# Mutations in a nanobody against competence protein ComFB

The nanobody covers a mostly helical surface of competence protein ComFB, from candidate-phyla bacteria. One helix supplies much of this surface, with a nonpolar patch followed by charged and polar side chains, and neighboring helices form the edges. All structures and outcomes here are computational predictions, not laboratory measurements.

Target sequence: MTIENLLVDTVKEVVEELYKERKDVCSCETCKNDIITYTLNQLRPRYADSELGRVITKVEMNQRQFRAEIIAIAMKAFDLVKQHPRHE

Starting nanobody: EVQLVESGGGLVQAGGSLRLSCAASGFTFSSSGMTWYRQAPGKEREWVAAINSEGRTYYADSVKGRFTISRDNSKNTVYLQMNSLKPEDTAVYYCNVLVLSYDGGLDDYWGQGTQVTVSS

This is the structural model for those sequences.
């Protein structure tokens, strides 16, 4: 498992959960990918230099906190895509 | 131009309360999620709380039950009510917003921060 795979998998899961309560936000492939991309771009710099073993240990010890921070970033991405959808 | 201005910080004894404000301008405040972060000297910046455009709130475990984030769209302002303050809450507190940039990416905007100091 890589840091990138951990981030991508978690973000995708969070985004699917948030769509259950945000029916007002377009769920087409383009808009969904924008939300995922916006969220990942906020997370990747924070983990770019981190050692994978340290990240995995932190997540295992504090999994709820890790997910909550991702939710906080993703909910801003949902608001952005609602304002500026790019579907065509 | 996007501007975020935090205020309400200060020195308070442990167990006390403070209310921080973040006055926002230059973007559509009522449609934007807002986040509070904090940074203590020598530490990485830490997420504290978030509120989305519909008023749904999210908190870091370290502050849950003690801090409350809220918003007033008529004043373009986000608040952080901090109760039961501890010395470990000592930090500069920043509000943050994400705005869509000209080239389709994201721009992060941060305020100047407001210092909170909790004495034992």
């Amino acid at each position: 498992m890589t840091i990138e795979n951990l981030l991508v998998d978690t973000v995708k899961e969070v985004v699917e959960e948030l769509y259950k309560e945000r029916k007002d936000v377009c769920s087409c492939e383009t808009c969904k990918n924008d939300i995922i991309t916006y969220t990942l771009n906020q997370l990747r710099p924070r983990y770019a230099d981190s050692e994978l073993g340290r990240v995995i240990t932190k997540v295992e010890m504090n999994q709820r906190q890790f997910r909550a921070e991702i939710i906080a970033i993703a909910m801003k991405a949902f608001d952005l895509v609602k304002q500026h959808p790019r579907h065509e | 131009e996007v501007q975020l201005v935090e205020s309400g910080g200060g020195l308070v004894q442990a167990g006390g309360s403070l209310r921080l404000s973040c006055a926002a301008s230059g973007f559509t405040f009522s449609s934007s999620g807002m986040t509070w972060y904090r940074q203590a000297p020598g530490k990485e910046r830490e997420w504290v709380a978030a509120i989305n455009s519909e008023g749904r709130t999210y908190y870091a475990d370290s502050v849950k039950g003690r801090f409350t984030i809220s918003r007033d769209n008529s004043k373009n302002t986000v608040y952080l009510q901090m109760n039961s303050l501890k010395p470990e809450d000592t930090a500069v507190y920043y509000c943050n917003v994400l705005v869509l940039s000209y080239d389709g990416g994201l721009d992060d905007y941060w305020g100047q921060g407001t210092q909170v100091t909790v004495s034992s």

Numbering is sequential along each chain and follows no antibody scheme. In the starting design, the CDR1 loop hydrogen-bonds to target Lys76, Asp79 and Gln83. CDR2 covers target Ile71, Ala72 and Met75 and forms salt bridges with target Glu21 and Arg22. CDR3 reaches target Tyr38, Leu80 and His84, while framework Trp47 lies along the helix between target Gln65 and Ala72. This design serves as the current lead until a candidate improves on it.

## Gly33Ser

Gly33Ser, in CDR1, is strongly disfavored by the calculation and is not kept. The glycine hydrogen-bonds to target Asp79 through its backbone, whereas the candidate cannot be placed reliably on the target. Serine can make the same backbone bond, so the contacts do not explain the result.

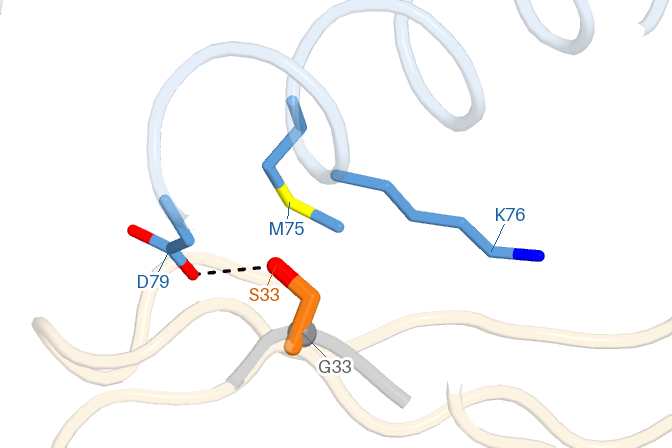
Gly33Ser, with the old residue in gray, the new one in orange and target Met75, Lys76 and Asp79 in blue. Throughout, dashed lines are the polar contacts of just the one model drawn; some don't hold up in repeat predictions, and the text doesn't count them.

## Ser32Asn

With Ser32Asn, also in CDR1, the nanobody is much less likely to bind, by the model. The serine hydrogen-bonds to target Gln83. An amide could in principle do so too, but the candidate's position is too uncertain to show what changes.

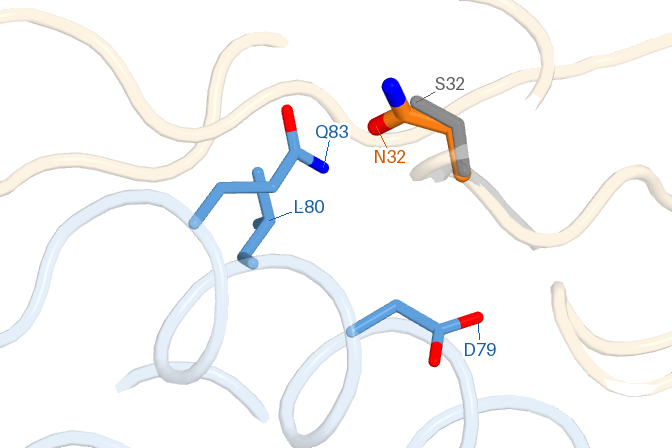
Ser32Asn laid onto the starting pose, near target Asp79, Leu80 and Gln83.

## Gly33Trp and Leu98Trp

A candidate combining Gly33Trp in CDR1 with Leu98Trp in CDR3 is predicted to bind far more weakly. In the current lead, the glycine sits by target Asp79 and the leucine rests against target Gln42 and Lys76. No dependable complex emerges, possibly because one or both indole rings are too bulky so near the helix.

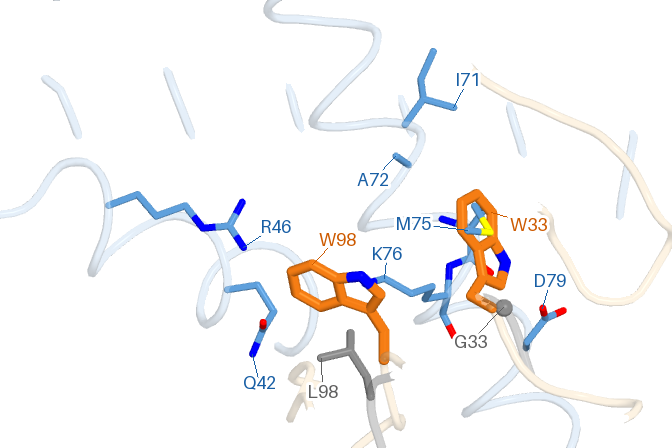
Gly33Trp and Leu98Trp overlaid on the starting pose, with target Gln42, Met75, Lys76 and Asp79.

## Ser53Val, Leu98Gln and Leu100Ile

The calculation heavily disfavors Ser53Val in CDR2 together with Leu98Gln and Leu100Ile in CDR3. The serine bonds to target Asp79 through both backbone and hydroxyl. Binder Leu98 contacts target Gln42 and Lys76, and binder Leu100 meets target His84. Valine lacks the hydroxyl, glutamine adds polarity and isoleucine moves a branch point. With the candidate's placement unresolved, any of these could contribute.

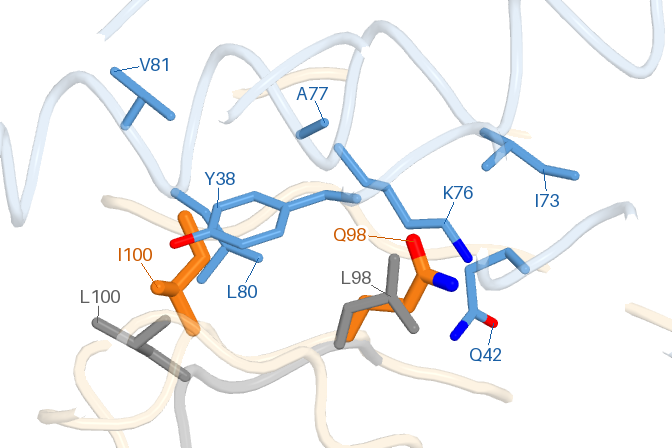
Leu98Gln and Leu100Ile laid onto the starting pose, near target Tyr38, Gln42, Lys76 and Leu80.

## Asn52Asp and Tyr58Asn

A candidate combining Asn52Asp and Tyr58Asn, both in CDR2, is predicted to bind more tightly and becomes the current lead. The aspartate keeps its predecessor's contact with target Met75 and adds a salt bridge to target Arg22. At position 58, the ring's packing against target Ile71 and Met75 gives way to a hydrogen bond with the backbone of target Ala68.

Nearby, binder Glu54 switches its salt bridge from target Arg22 to Lys82. Binder Arg56 gains a hydrogen bond to the backbone of target Glu21, though it also nears the positive charge of target Arg22. The new polar network plausibly accounts for the gain, but neither mutation can be credited alone.

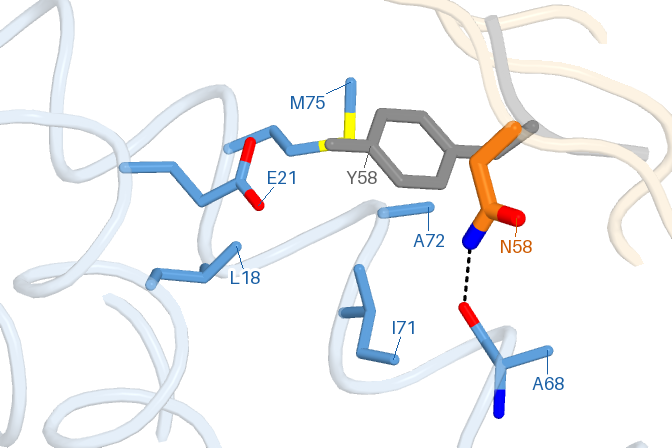
Tyr58Asn beside target Ala68, Ile71, Ala72 and Met75.

## Asp108His

Asp108His, in CDR3, makes binding far less likely in the model and is discarded. The aspartate only grazes target Gln42, yet the histidine candidate has no well-defined placement. Direct contacts do not explain this, although losing a negative charge in the vicinity of target Arg46 and Lys76 may matter.

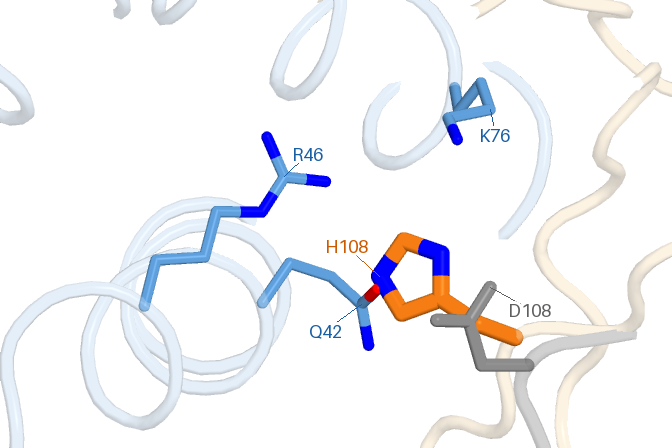
Asp108His overlaid on the current lead's pose, with target Gln42, Arg46 and Lys76.

## Ile51Leu and Asn58Ala

The CDR2 pair Ile51Leu and Asn58Ala is disfavored by the calculation, so the current lead stands. Either residue at position 51 makes only marginal contact with target Met75. The alanine loses the hydrogen bond to the backbone of target Ala68 and merely brushes target Met75. That loss is the likelier cause, though the mutations are not tested apart.

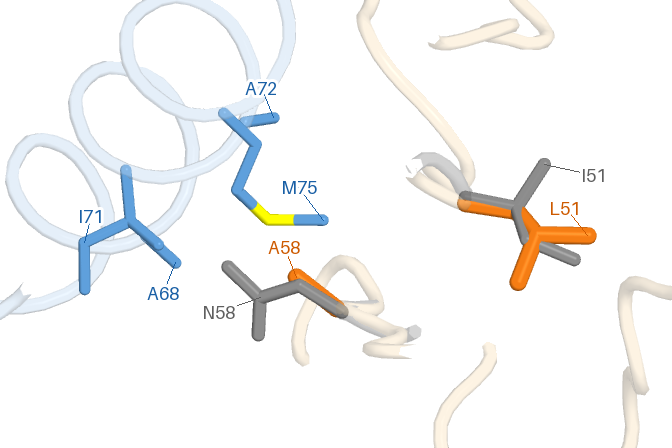
Ile51Leu and Asn58Ala near target Ala68, Ile71, Ala72 and Met75.

## Gly33His, Ser53Tyr and Leu100Phe

Predicted binding is much weaker with Gly33His, Ser53Tyr and Leu100Phe, which put a ring into each CDR. The glycine and serine both hydrogen-bond to target Asp79, and the leucine lies against target Tyr38 and His84. The model settles on no clear arrangement, perhaps because large side chains crowd the site around target Asp79.

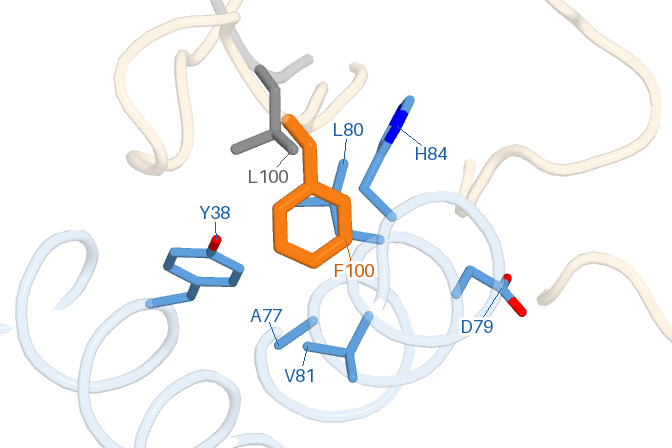
Leu100Phe laid onto the current lead's pose, near target Tyr38, Leu80 and His84.

## Ser53Gly

Ser53Gly alone is strongly disfavored by the calculation. It removes the CDR2 hydroxyl that bonds to target Asp79, and the nanobody no longer has a reliable position. This suggests that the side-chain bond is important, although glycine may also loosen the loop.

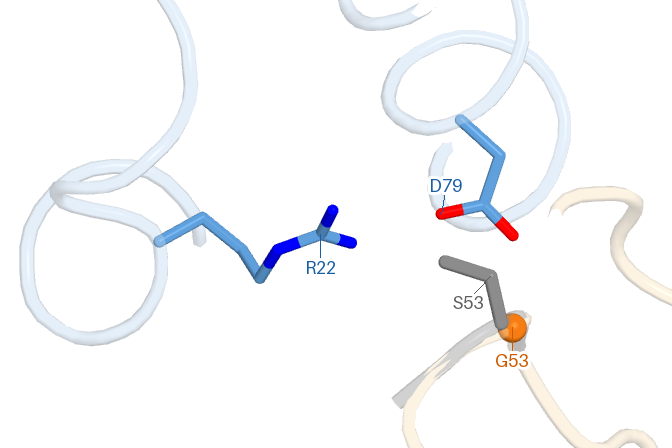
Ser53Gly with target Arg22 and Asp79.

## Ser31Tyr, Ala50Tyr and Ile51Trp

By the model, Ser31Tyr in CDR1 with Ala50Tyr and Ile51Trp in CDR2 leaves the nanobody far less likely to bind. The serine touches target Gln83 and makes a backbone hydrogen bond to it. The alanine fits against target Ala72 and Met75, while the isoleucine hardly reaches the target. The new contacts are uncertain, but a tyrosine in the space of a methyl group could push the chains apart.

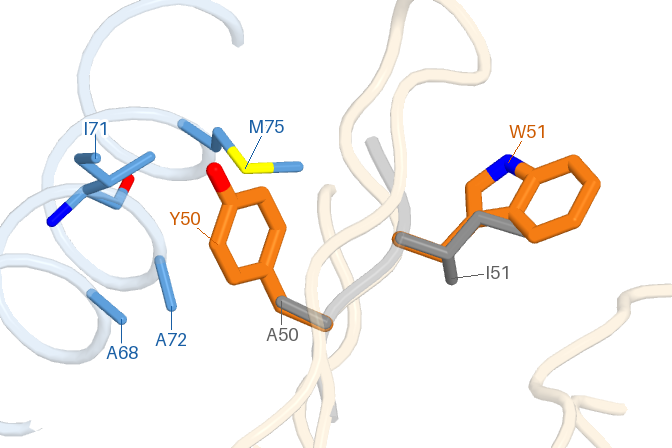
Ala50Tyr and Ile51Trp overlaid on the current lead's pose, with target Ala68, Ile71, Ala72 and Met75.

## Ala50Asp and Leu106Asn

Ala50Asp in CDR2 and Leu106Asn in CDR3 together are predicted to weaken binding greatly. The alanine faces target Ala72 and Met75, and the leucine leans on target Tyr38. The candidate yields no trustworthy complex. Both mutations bring polar groups into nonpolar contacts, where shedding water is probably costly.

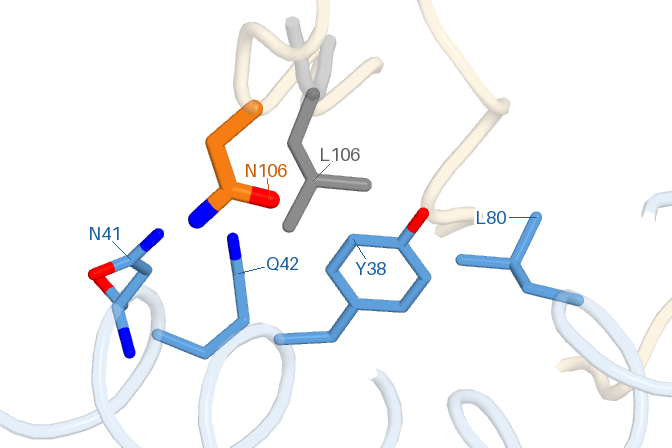
Leu106Asn laid onto the current lead's pose, near target Tyr38, Asn41, Gln42 and Leu80.

## Ser32Tyr, Asp52Ser and Glu54Gly

Ser32Tyr in CDR1, with Asp52Ser and Glu54Gly in CDR2, is disfavored by a wide margin in the calculation. In the current lead, binder Ser32 only skims target Asp79 and Gln83, while the aspartate and glutamate pair with target Arg22 and Lys82, respectively. Removing both salt bridges may explain why the candidate finds no definite position, but the bulky tyrosine could also contribute.

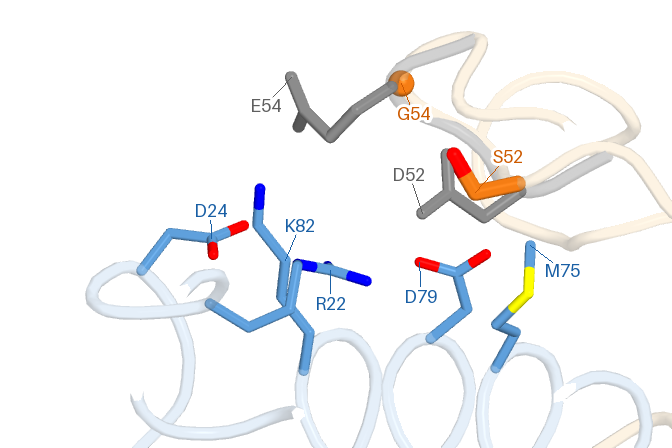
Asp52Ser and Glu54Gly overlaid on the current lead's pose, with target Arg22, Asp24, Met75 and Lys82.

## Gly33Ser in the Asn52Asp and Tyr58Asn background

Made in the current lead, Gly33Ser is favored by the calculation and is carried forward. The serine keeps the backbone hydrogen bond to target Asp79, adds bonds to that residue and to the backbone of target Met75, and rests against target Lys76. Binder Thr35 loses its hydrogen bond and packing with that lysine.

The same mutation is strongly disfavored in the starting design, so its effect depends on one or both CDR2 mutations. They may steady the nanobody in a position where a small hydroxyl can reach the helix.

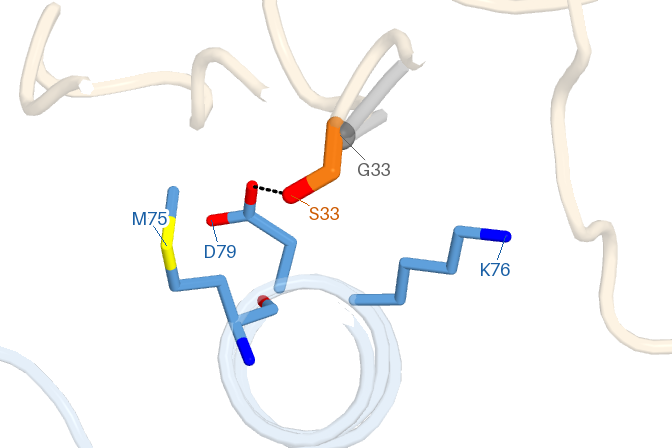
Gly33Ser beside target Met75, Lys76 and Asp79.

## Ser33Asp, Leu100Val and Leu106Pro

The model rates a candidate with Ser33Asp in CDR1 and Leu100Val and Leu106Pro in CDR3 as much less likely to bind. The serine bonds to target Met75 and Asp79, and the leucines touch target His84 and Tyr38, respectively. No reliable structure shows the new contacts. Aspartate would probably repel target Asp79, while valine has less reach and proline may reshape CDR3.

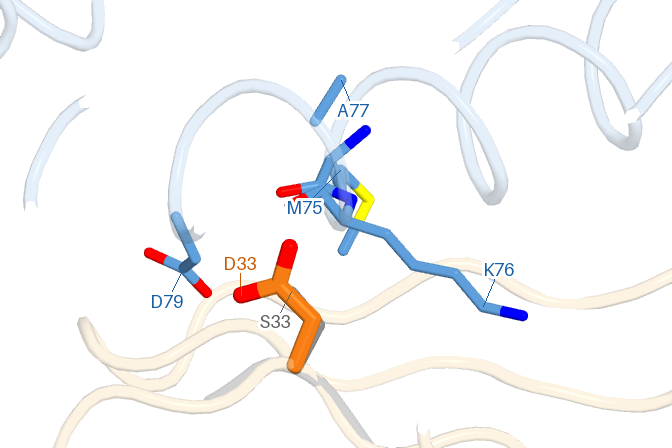
Ser33Asp laid onto the current lead's pose, near target Met75, Lys76, Ala77 and Asp79.

## Asn96Gln

With Asn96Gln, at the base of CDR3, the nanobody is predicted to bind more weakly, and the mutation is dropped. Both amides hydrogen-bond to target Lys76, and framework Tyr37 gains a bond to that lysine. These contacts do not explain the decline, though the longer side chain may fit less comfortably.

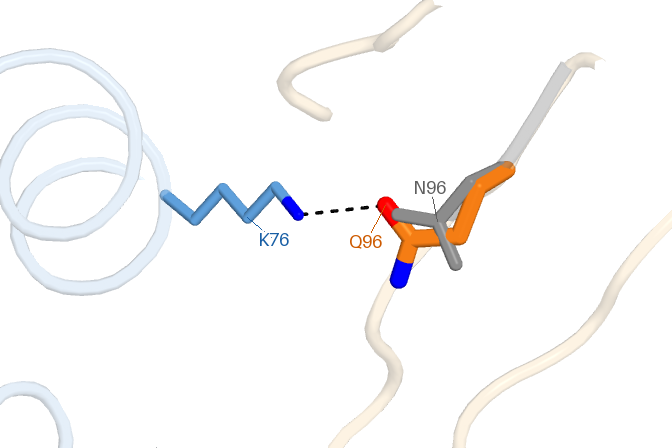
Asn96Gln with target Lys76.

## Ser32Asn, Arg56Lys and Val99Gly

The model rates a candidate with Ser32Asn, Arg56Lys and Val99Gly, one in each CDR, as more likely to bind, and all three are kept. The asparagine turns a glancing contact with target Gln83 into a hydrogen bond. The lysine preserves the salt bridge to target Glu21 and adds packing against target Leu18 and Met75, which suits its hydrocarbon stem. Position 99 scarcely touches target Leu80 before or after.

Elsewhere, binder Thr35 regains contact with target Lys76, and framework Tyr37 hydrogen-bonds to that lysine. The gain cannot be assigned to any one mutation, particularly as Ser32Asn alone is strongly disfavored in the starting design.

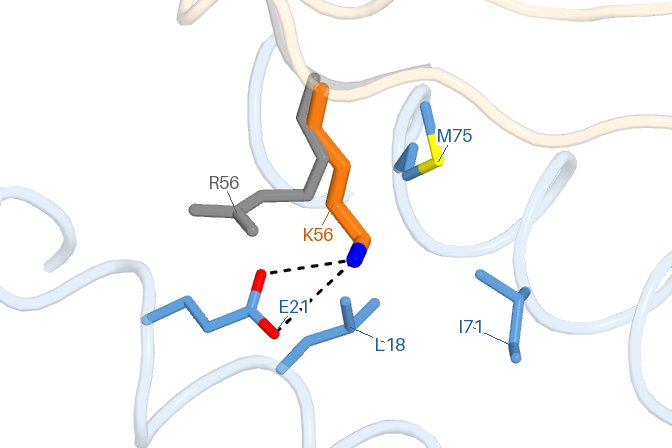
Arg56Lys beside target Leu18, Glu21, Ile71 and Met75.

## The resulting design

The best design overall carries Ser32Asn, Gly33Ser, Asn52Asp, Arg56Lys, Tyr58Asn and Val99Gly. By the model, it is far more likely to bind than the starting nanobody, and its interface is predicted with confidence.

Final sequence: EVQLVESGGGLVQAGGSLRLSCAASGFTFSSNSMTWYRQAPGKEREWVAAIDSEGKTNYADSVKGRFTISRDNSKNTVYLQMNSLKPEDTAVYYCNVLGLSYDGGLDDYWGQGTQVTVSS

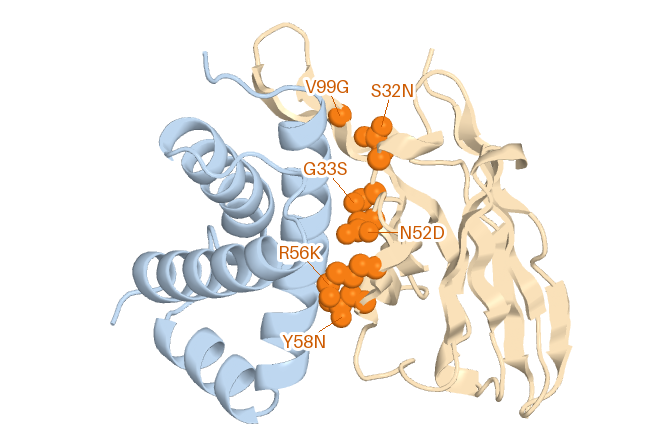
The whole final complex, with the target in pale blue, the nanobody in pale orange and side chains that differ from the start as orange spheres.

## What this surface asks of a binder

The predictions favor small hydrogen-bonding residues around target Asp79, namely binder Ser53 and, once CDR2 carries Asp52 and Asn58, Ser33. They also favor complementary charges, with binder Asp52 facing target Arg22 and binder Lys56 facing target Glu21. In the best design, asparagines at binder positions 32, 58 and 96 bond to target Gln83, the Ala68 backbone and Lys76, respectively. Nonpolar packing comes from binder Trp47 and Ala50 over target Ala72, and from binder Leu98, Leu100 and Leu106 across target Tyr38, Gln42 and Leu80.

The calculation disfavors candidates with rings at binder positions 33, 50 or 53, acids at 33 or 50, or polar replacements for the CDR3 leucines, although this evidence comes from combined mutations. Single mutations argue for keeping binder Ser53, Asn96 and Asp108, even though Asp108 makes little direct contact. At binder positions 32 and 33, the predicted preference depends on the other mutations present, so a small polar residue disfavored in one background is worth testing again in another.